The target is an NT5C-type 5' nucleotidase from Aneurinibacillus.

Target sequence: MNSKQIILVDIDNSISATNEKLKEVVPGFTTERYPFPFPPHFFEESSIFDDVKPVKGAMEKLKEWHDKGHFIYYVTARDSSSFHRTVRWLKKHGFPSSLVICSKNKQRVASIIGATIAVDDAPNEIEQLKSVVARVLVPAHDYNKQYENRFFNWSDVAI

Starting minibinder sequence: MSKTLEELAKELDNELEKVFKPEEAEEPFHIYVEEDDEAYIEYEIKGGKIVPVDRKGDEKKLKKVKRKVLEQLKEIRK

Predicted starting complex, target first:
């Protein structure tokens, strides 16, 4: 509790309300089909990552962690072509500045940087991350109900 | 003493290699670092090496970005 933590933070549906934006603008989008099949280049050709709203309380909590001396690192499975829009989005919404890592192997990234805590909503990522971090903080969504320790409001998260 | 951009780049490359251990990587991933909208650096792990992919910014801003990243990488290794 008193030691500095190295925290690996997922973006989509963890600190950005990506599924809520998808429900608004993609006819037929549903979380009941998880993962939802998107055509190639769908996100590259859309403005979704630019337009998505932050999850309520996420920026404030991450800023609190940063101000307390914890290390925040963003890791995303987004294609690397979305890097610049991702960084712009983080800055636009006041998230602490740090490394942004585009990787489809978050377990390896967590192991390499010595992450102690990870935030991720995706069951496949959660299962892999559990093998290398002490805690996985799971933002609650319909597709991750199997996890008992999920959080519904960022303001309730404590480390 | 004030380091040149080239000296900072070598130091940063060395720290990236120590932290991310690219010779052990089996899948490529990208490491993006940005200080502000006018300056960034981008690396990928390819063929067991850290390979620069892109950068933007004048010399002063790139030095600032490289120093910030270097500080963060050294803290990771503590």

Every structure and outcome here reflects a computed view of the interface, not a laboratory measurement.

Problem. Binder E75, in the second helix, rests against target F71. Does E75G leave the target bound more firmly than the starting design does?

Solution. No, just as firmly, by prediction. Glycine hardly reaches F71, while binder Q72 gains a backbone hydrogen bond to target Y73. The F71 contact seems dispensable here. The starting sequence remains the working design.

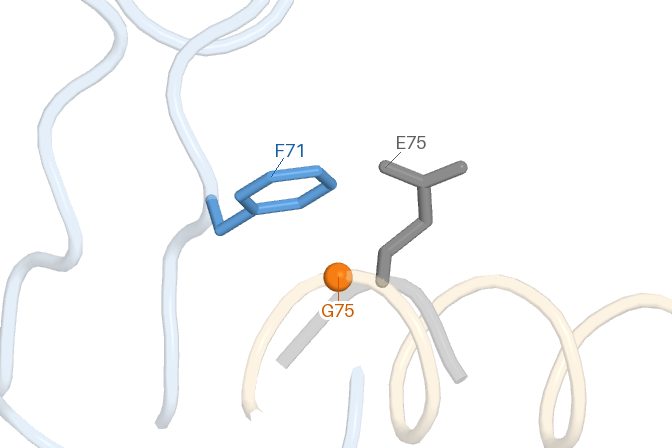
E75G beside target F71, with the old side chain gray, the new one orange and target residues blue. Here and below, any dashes link polar atoms that lie close in one sampled model; a bond that most other predictions lack is treated as absent in the text.

Problem. Binder E34, in the loop after the first strand, lies against target V87. What happens to binding with E34M?

Solution. Predicted binding stays level. Methionine keeps the V87 contact and adds a backbone hydrogen bond to target S97. A greasier chain of similar length apparently offers no advantage, and the edit is dropped.

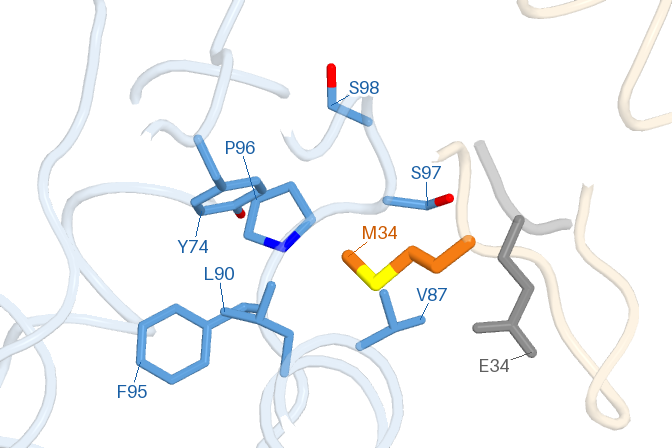
E34M with target V87, L90 and S97.

Problem. Is it true that E34N, shortening the same glutamate beside target V87 to a neutral amide, leaves binding unaffected?

Solution. No, binding is predicted to rise. Asparagine still touches V87 and hydrogen-bonds to the backbone of target S98, while binder D36 gains a salt bridge with target K91. A short amide seems well placed to pair with this target loop. E34N enters the working design.

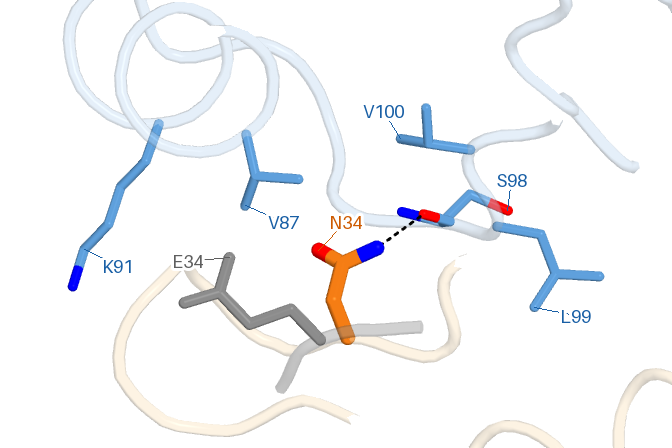
E34N with target V87, K91 and S98.

Problem. Binder K68, in the second helix, hydrogen-bonds to target S97. Does K68Y hold the target more firmly than the working design?

Solution. No, less firmly, according to the prediction. Tyrosine only grazes target S97 and S98, and binder N34 loses its bond to the S98 backbone. A rigid ring probably follows this polar loop less well than flexible lysine. K68 stays.

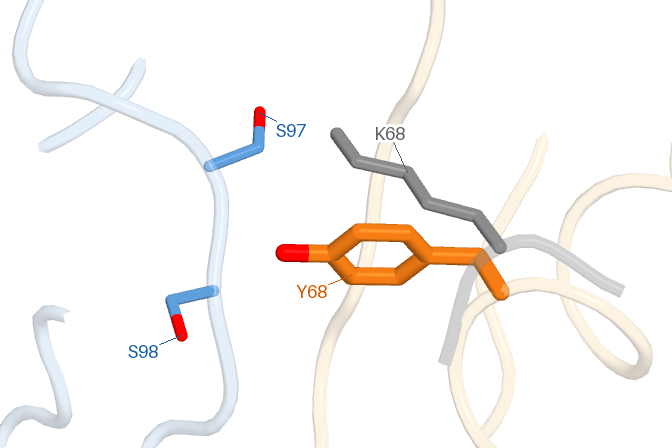
K68Y near target S97 and S98.

Problem. Binder F29, on the first strand, nestles against target I101, S103, V109 and I112. How does binding respond to F29Y?

Solution. Predicted binding deteriorates. Tyrosine hydrogen-bonds to target R108 and still meets S103, but leaves I101, V109 and I112. The hydroxyl likely draws the ring away from its hydrophobic partners, so the edit is set aside.

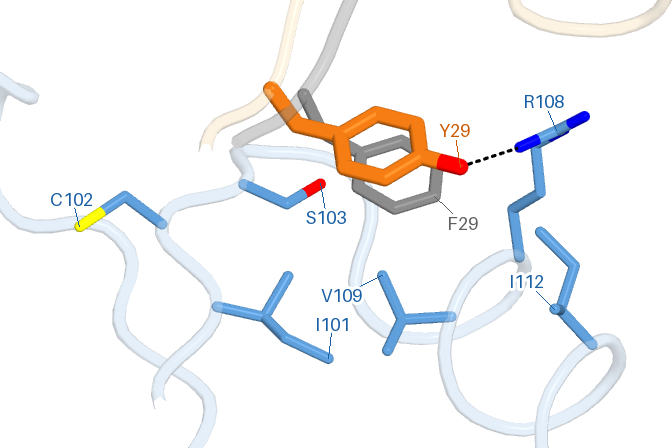
F29Y among target I101, S103, R108, V109 and I112.

Problem. Binder Y32, on the first strand, covers target F83, V87 and V100 and pairs backbone to backbone with V100. Would Y32R leave binding unaffected?

Solution. No, predicted binding drops sharply. No reliable binding arrangement emerges, so there are no new contacts to read. A long, charged side chain is plausibly hard to accommodate on this hydrophobic patch. The edit is discarded.

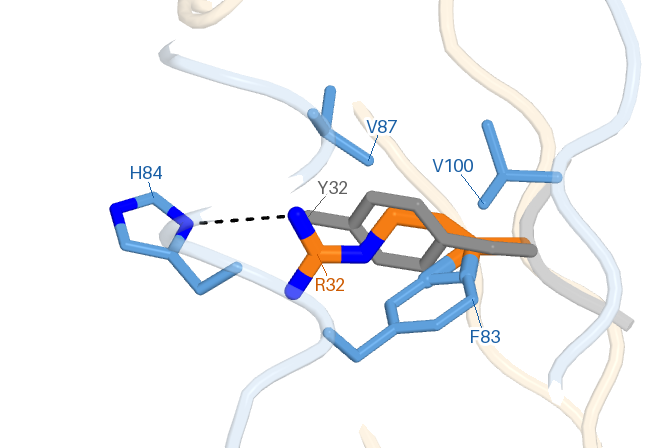
Y32R with target F83, H84, V87 and V100.

Problem. Binder loop residue D36 leans on target K91 and forms a salt bridge with it. Does D36E give a firmer hold?

Solution. No, the predicted hold is weaker. Glutamate scarcely meets K91, and the links from binder N34 to target S98 and binder D37 to target R88 disappear. The charge is unchanged, so the extra length probably spoils the geometry. D36 stays.

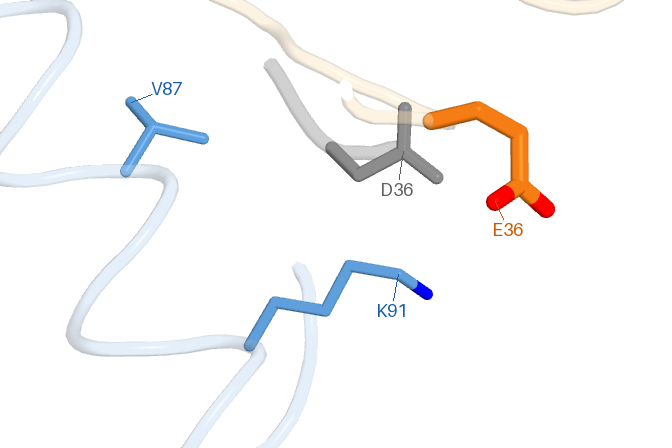
D36E near target V87 and K91.

Problem. Binder D37, in the same loop, touches target R88 and makes a salt bridge with it. What does D37W do to binding?

Solution. Binding is expected to stay level. Tryptophan spreads across target Y74, V87, L90, K91, P96, S97 and V100 and hydrogen-bonds to the F95 backbone. However, the R88 bridge goes, and binder F20 and I31 leave target L99. Gains and losses may cancel, and the edit is not kept.

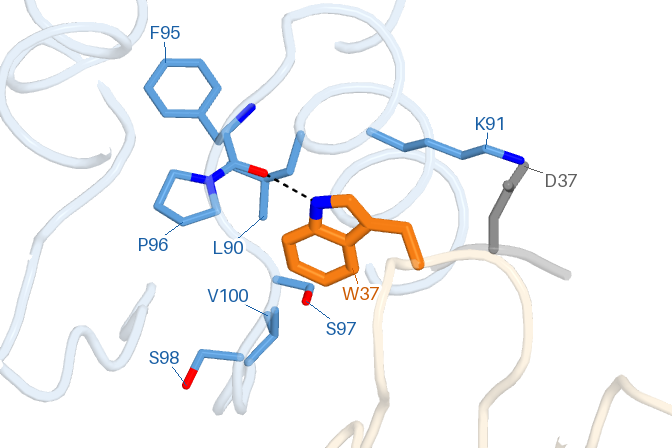
D37W with target L90, K91, F95, P96, S97 and V100, the old binder laid onto the new pose.

Problem. Binder Y40, on the second strand, lies against target H84 and hydrogen-bonds to it. Is binding indifferent to Y40H?

Solution. No, it is predicted to fall. Histidine makes no lasting contact with the target, although binder E42 picks up a hydrogen bond to H84. The smaller ring probably lacks tyrosine's reach. Y40 stays.

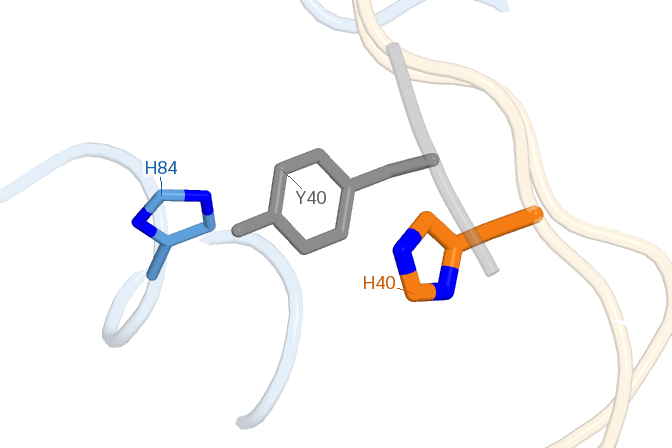
Y40H near target H84.

Problem. Binder Q72, in the second helix, touches target F71. Is the target held more firmly with Q72L?

Solution. No, less firmly, as modelled. Leucine meets target S98 and L99 and makes a backbone hydrogen bond to Y73, but binder N34 loses its bond to target S98 and binder E75 its salt bridge with target K4. Glutamine's long, polar chain may suit this spot better, and it is retained.

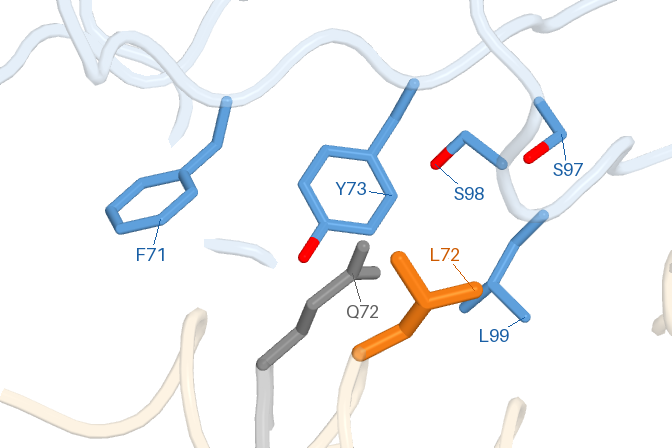
Q72L among target F71, Y73, S98 and L99.

Problem. Binder F29 still sits against target I101, S103, V109 and I112. What happens to binding with F29I?

Solution. Predicted binding improves greatly. Isoleucine contacts target R108 and V109. The preceding stretch of binder also engages: K21 pairs backbones with target I112, the E23 backbone hydrogen-bonds to R108, and A25 settles against R108. A compact hydrophobic side chain, which also favors strands, may let this segment fit more closely. F29I joins E34N in the working design.

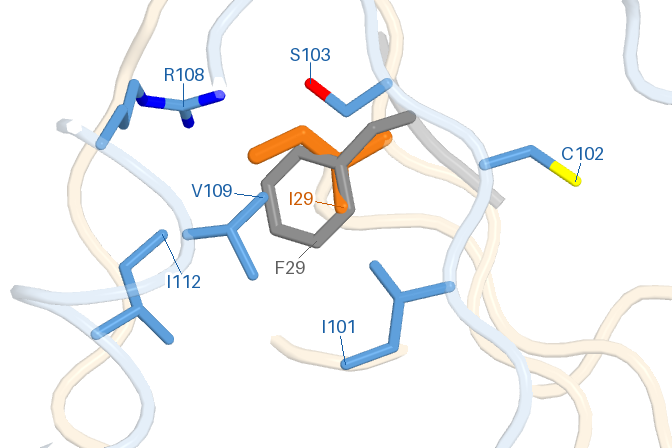
F29I among target I101, S103, R108, V109 and I112.

Problem. Binder loop residue A25 now rests on target R108. Is it true that A25D makes no difference to binding?

Solution. No, predicted binding falls steeply. Aspartate barely reaches R108 and forms no salt bridge. Binder E23 and I29 lose their R108 contacts, and binder K21 parts from target I112. A close fit seems to matter more here than an opposite charge. A25 stays.

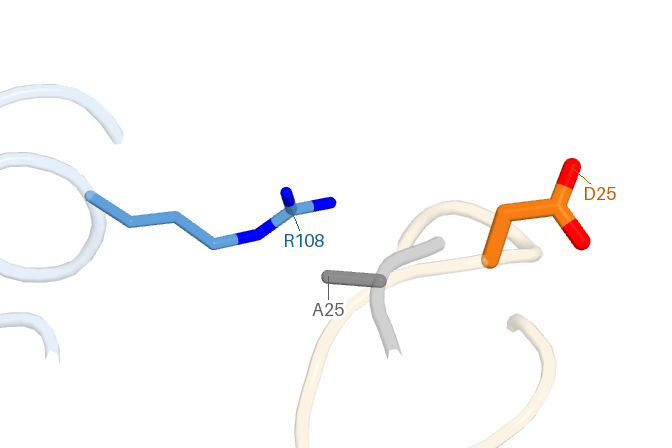
A25D beside target R108.

Problem. In the current working design, binder Q72 touches target F71 and Y73 and hydrogen-bonds to Y73. Does Q72S tighten the hold?

Solution. No, the computed hold is far weaker. Serine still hydrogen-bonds to Y73 but lies against neither ring, and binder K21, E23 and A25 lose their links to target I112 and R108. Hydrogen bonding alone apparently cannot replace glutamine's reach. Q72 stays.

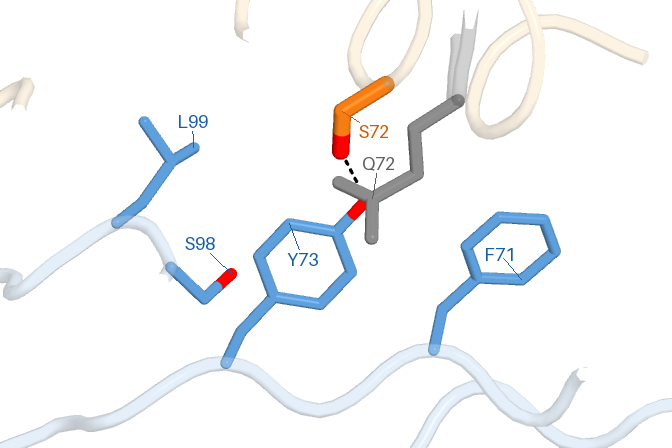
Q72S among target F71, Y73, S98 and L99.

Problem. Binder L73, in the second helix, only brushes the target's Y73. How does binding fare with L73F?

Solution. Predicted binding deteriorates badly. Phenylalanine reaches target L99, but binder K21 and I45 both lose hold of target I112. The larger ring may nudge the binder out of position, so L73 is kept.

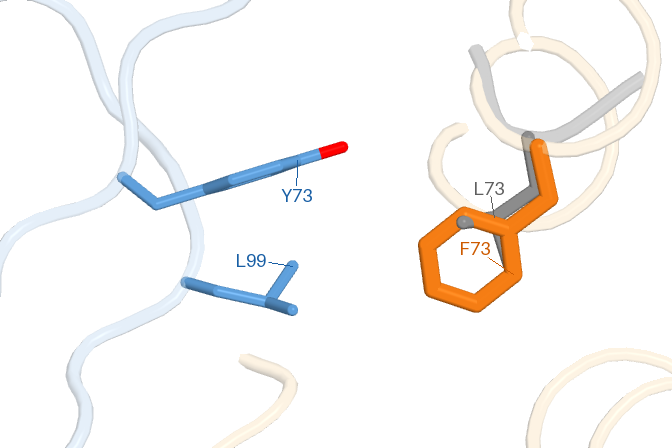
Binder edit L73F near target Y73 and L99.

Problem. Binder E75 still lies against target F71. Would reversing its charge with E75R leave binding unaffected?

Solution. No, a large drop is predicted. Arginine touches F71 too, so that contact does not explain the result. Farther away, binder F20, K21 and E23 lose links to target L99, I112 and R108. Since glycine was tolerated earlier, added positive charge near target K4 is a possible cause. E75 stays.

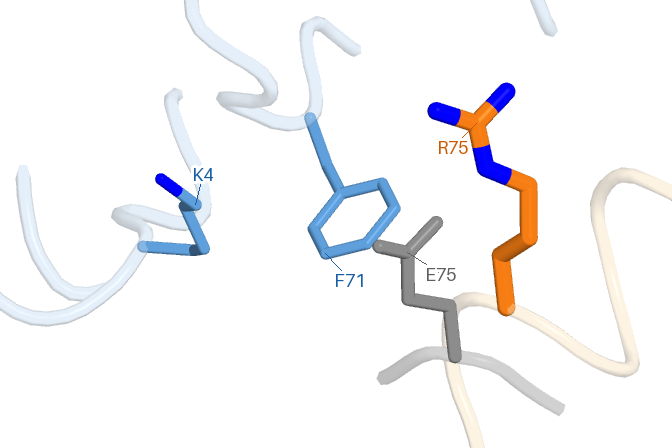
E75R with target K4 and F71.

Problem. Binder Y32 now contacts target F83, V100 and C102 and pairs backbones with V100. Does Y32A bind the target more firmly than the working design?

Solution. Yes, more firmly, by prediction. Alanine keeps the backbone pairing and touches target F83 and V87. The binder shifts, bringing its H30, V33 and N34 against target F83, S98 and L90 respectively, though binder K21 releases target I112. Removing the ring probably lets the strand sit closer. Y32A is carried forward.

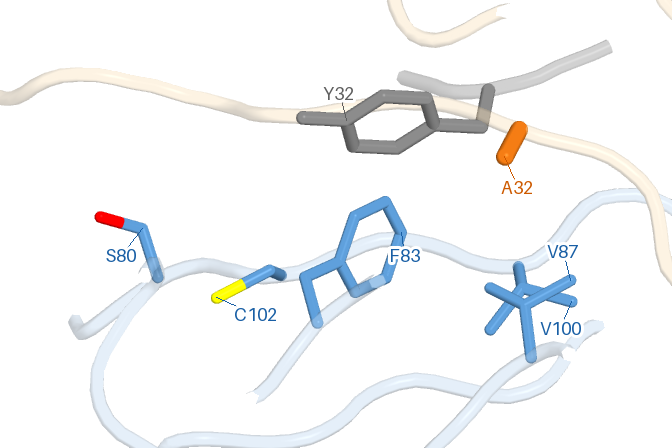
Y32A with target F83, V87, V100 and C102.

Problem. Binder N34 now nestles among target L90, K91, S97 and V100, hydrogen-bonds to the backbones of F95, P96 and S98, and uses its own backbone to bond with S97 and S98. What happens to binding with N34Q?

Solution. Predicted binding deteriorates sharply. Glutamine touches only target V87, and the hydrogen-bond network is gone. The same amide on a longer chain likely overshoots its partners. N34 stays.

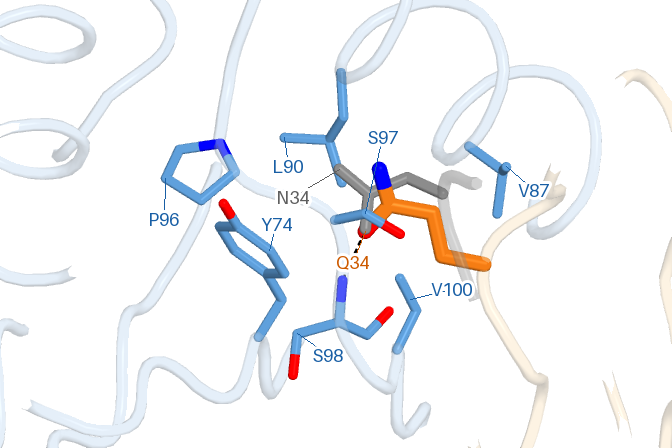
N34Q with target V87, L90, P96, S97 and S98.

Problem. Is it true that N34L, putting a similarly sized hydrophobic residue against that same target loop from F95 to S98, leaves binding unaffected?

Solution. No, binding is expected to drop a long way. Leucine lies against target V87 and R88 instead, and its side chain cannot form hydrogen bonds. Together with N34Q, this suggests that the site needs both asparagine's length and its polarity. The edit is not kept.

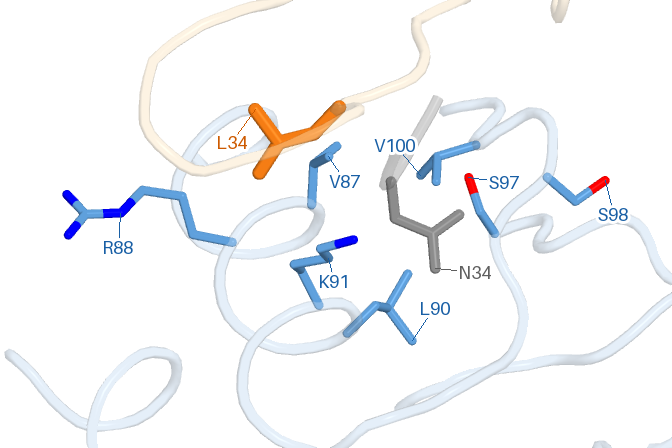
N34L with target V87, R88, L90, S97 and S98.

The best design overall carries F29I, Y32A and E34N. It is predicted to bind far better than the starting design, with a confidently modelled interface.

Final sequence: MSKTLEELAKELDNELEKVFKPEEAEEPIHIAVNEDDEAYIEYEIKGGKIVPVDRKGDEKKLKKVKRKVLEQLKEIRK

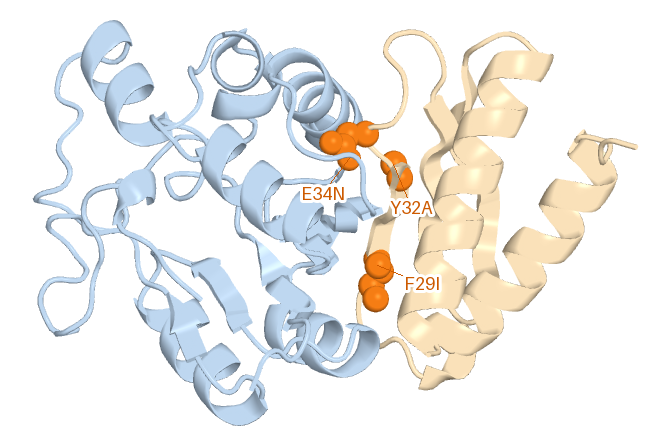
The final complex, with the target pale blue, the binder pale orange and side chains that differ from the start as orange spheres.

The predictions favor a binder whose first strand runs along the target's, with binder H30 and A32 pairing backbones with target C102 and V100, and binder I31 and V33 covering target L99. Compact nonpolar side chains do best at two binder positions: isoleucine at 29, and alanine at 32, facing target F83 and V87. Binder position 34 favors asparagine, which hydrogen-bonds to the backbone of the target loop from F95 to S98.

Around this core, the predictions favor keeping binder Y40 for its reach to target H84, flexible K68 beside target S97, and long, polar Q72 near target S98 and L99. Binder F20 and I76 supply hydrophobic contact with target I112 and I113. In the designs where they were tested, small A25 and short, acidic D36 also beat their replacements.

The binder edits to avoid, by these predictions, are arginine at 32 or 75, aromatic rings at 29, 68 or 73, aspartate at 25, a longer acid at 36, histidine at 40, leucine or serine at 72, and a longer or nonpolar substitute for N34. Extra local contact, as with D37W, brings no predicted gain when other parts of the interface give way.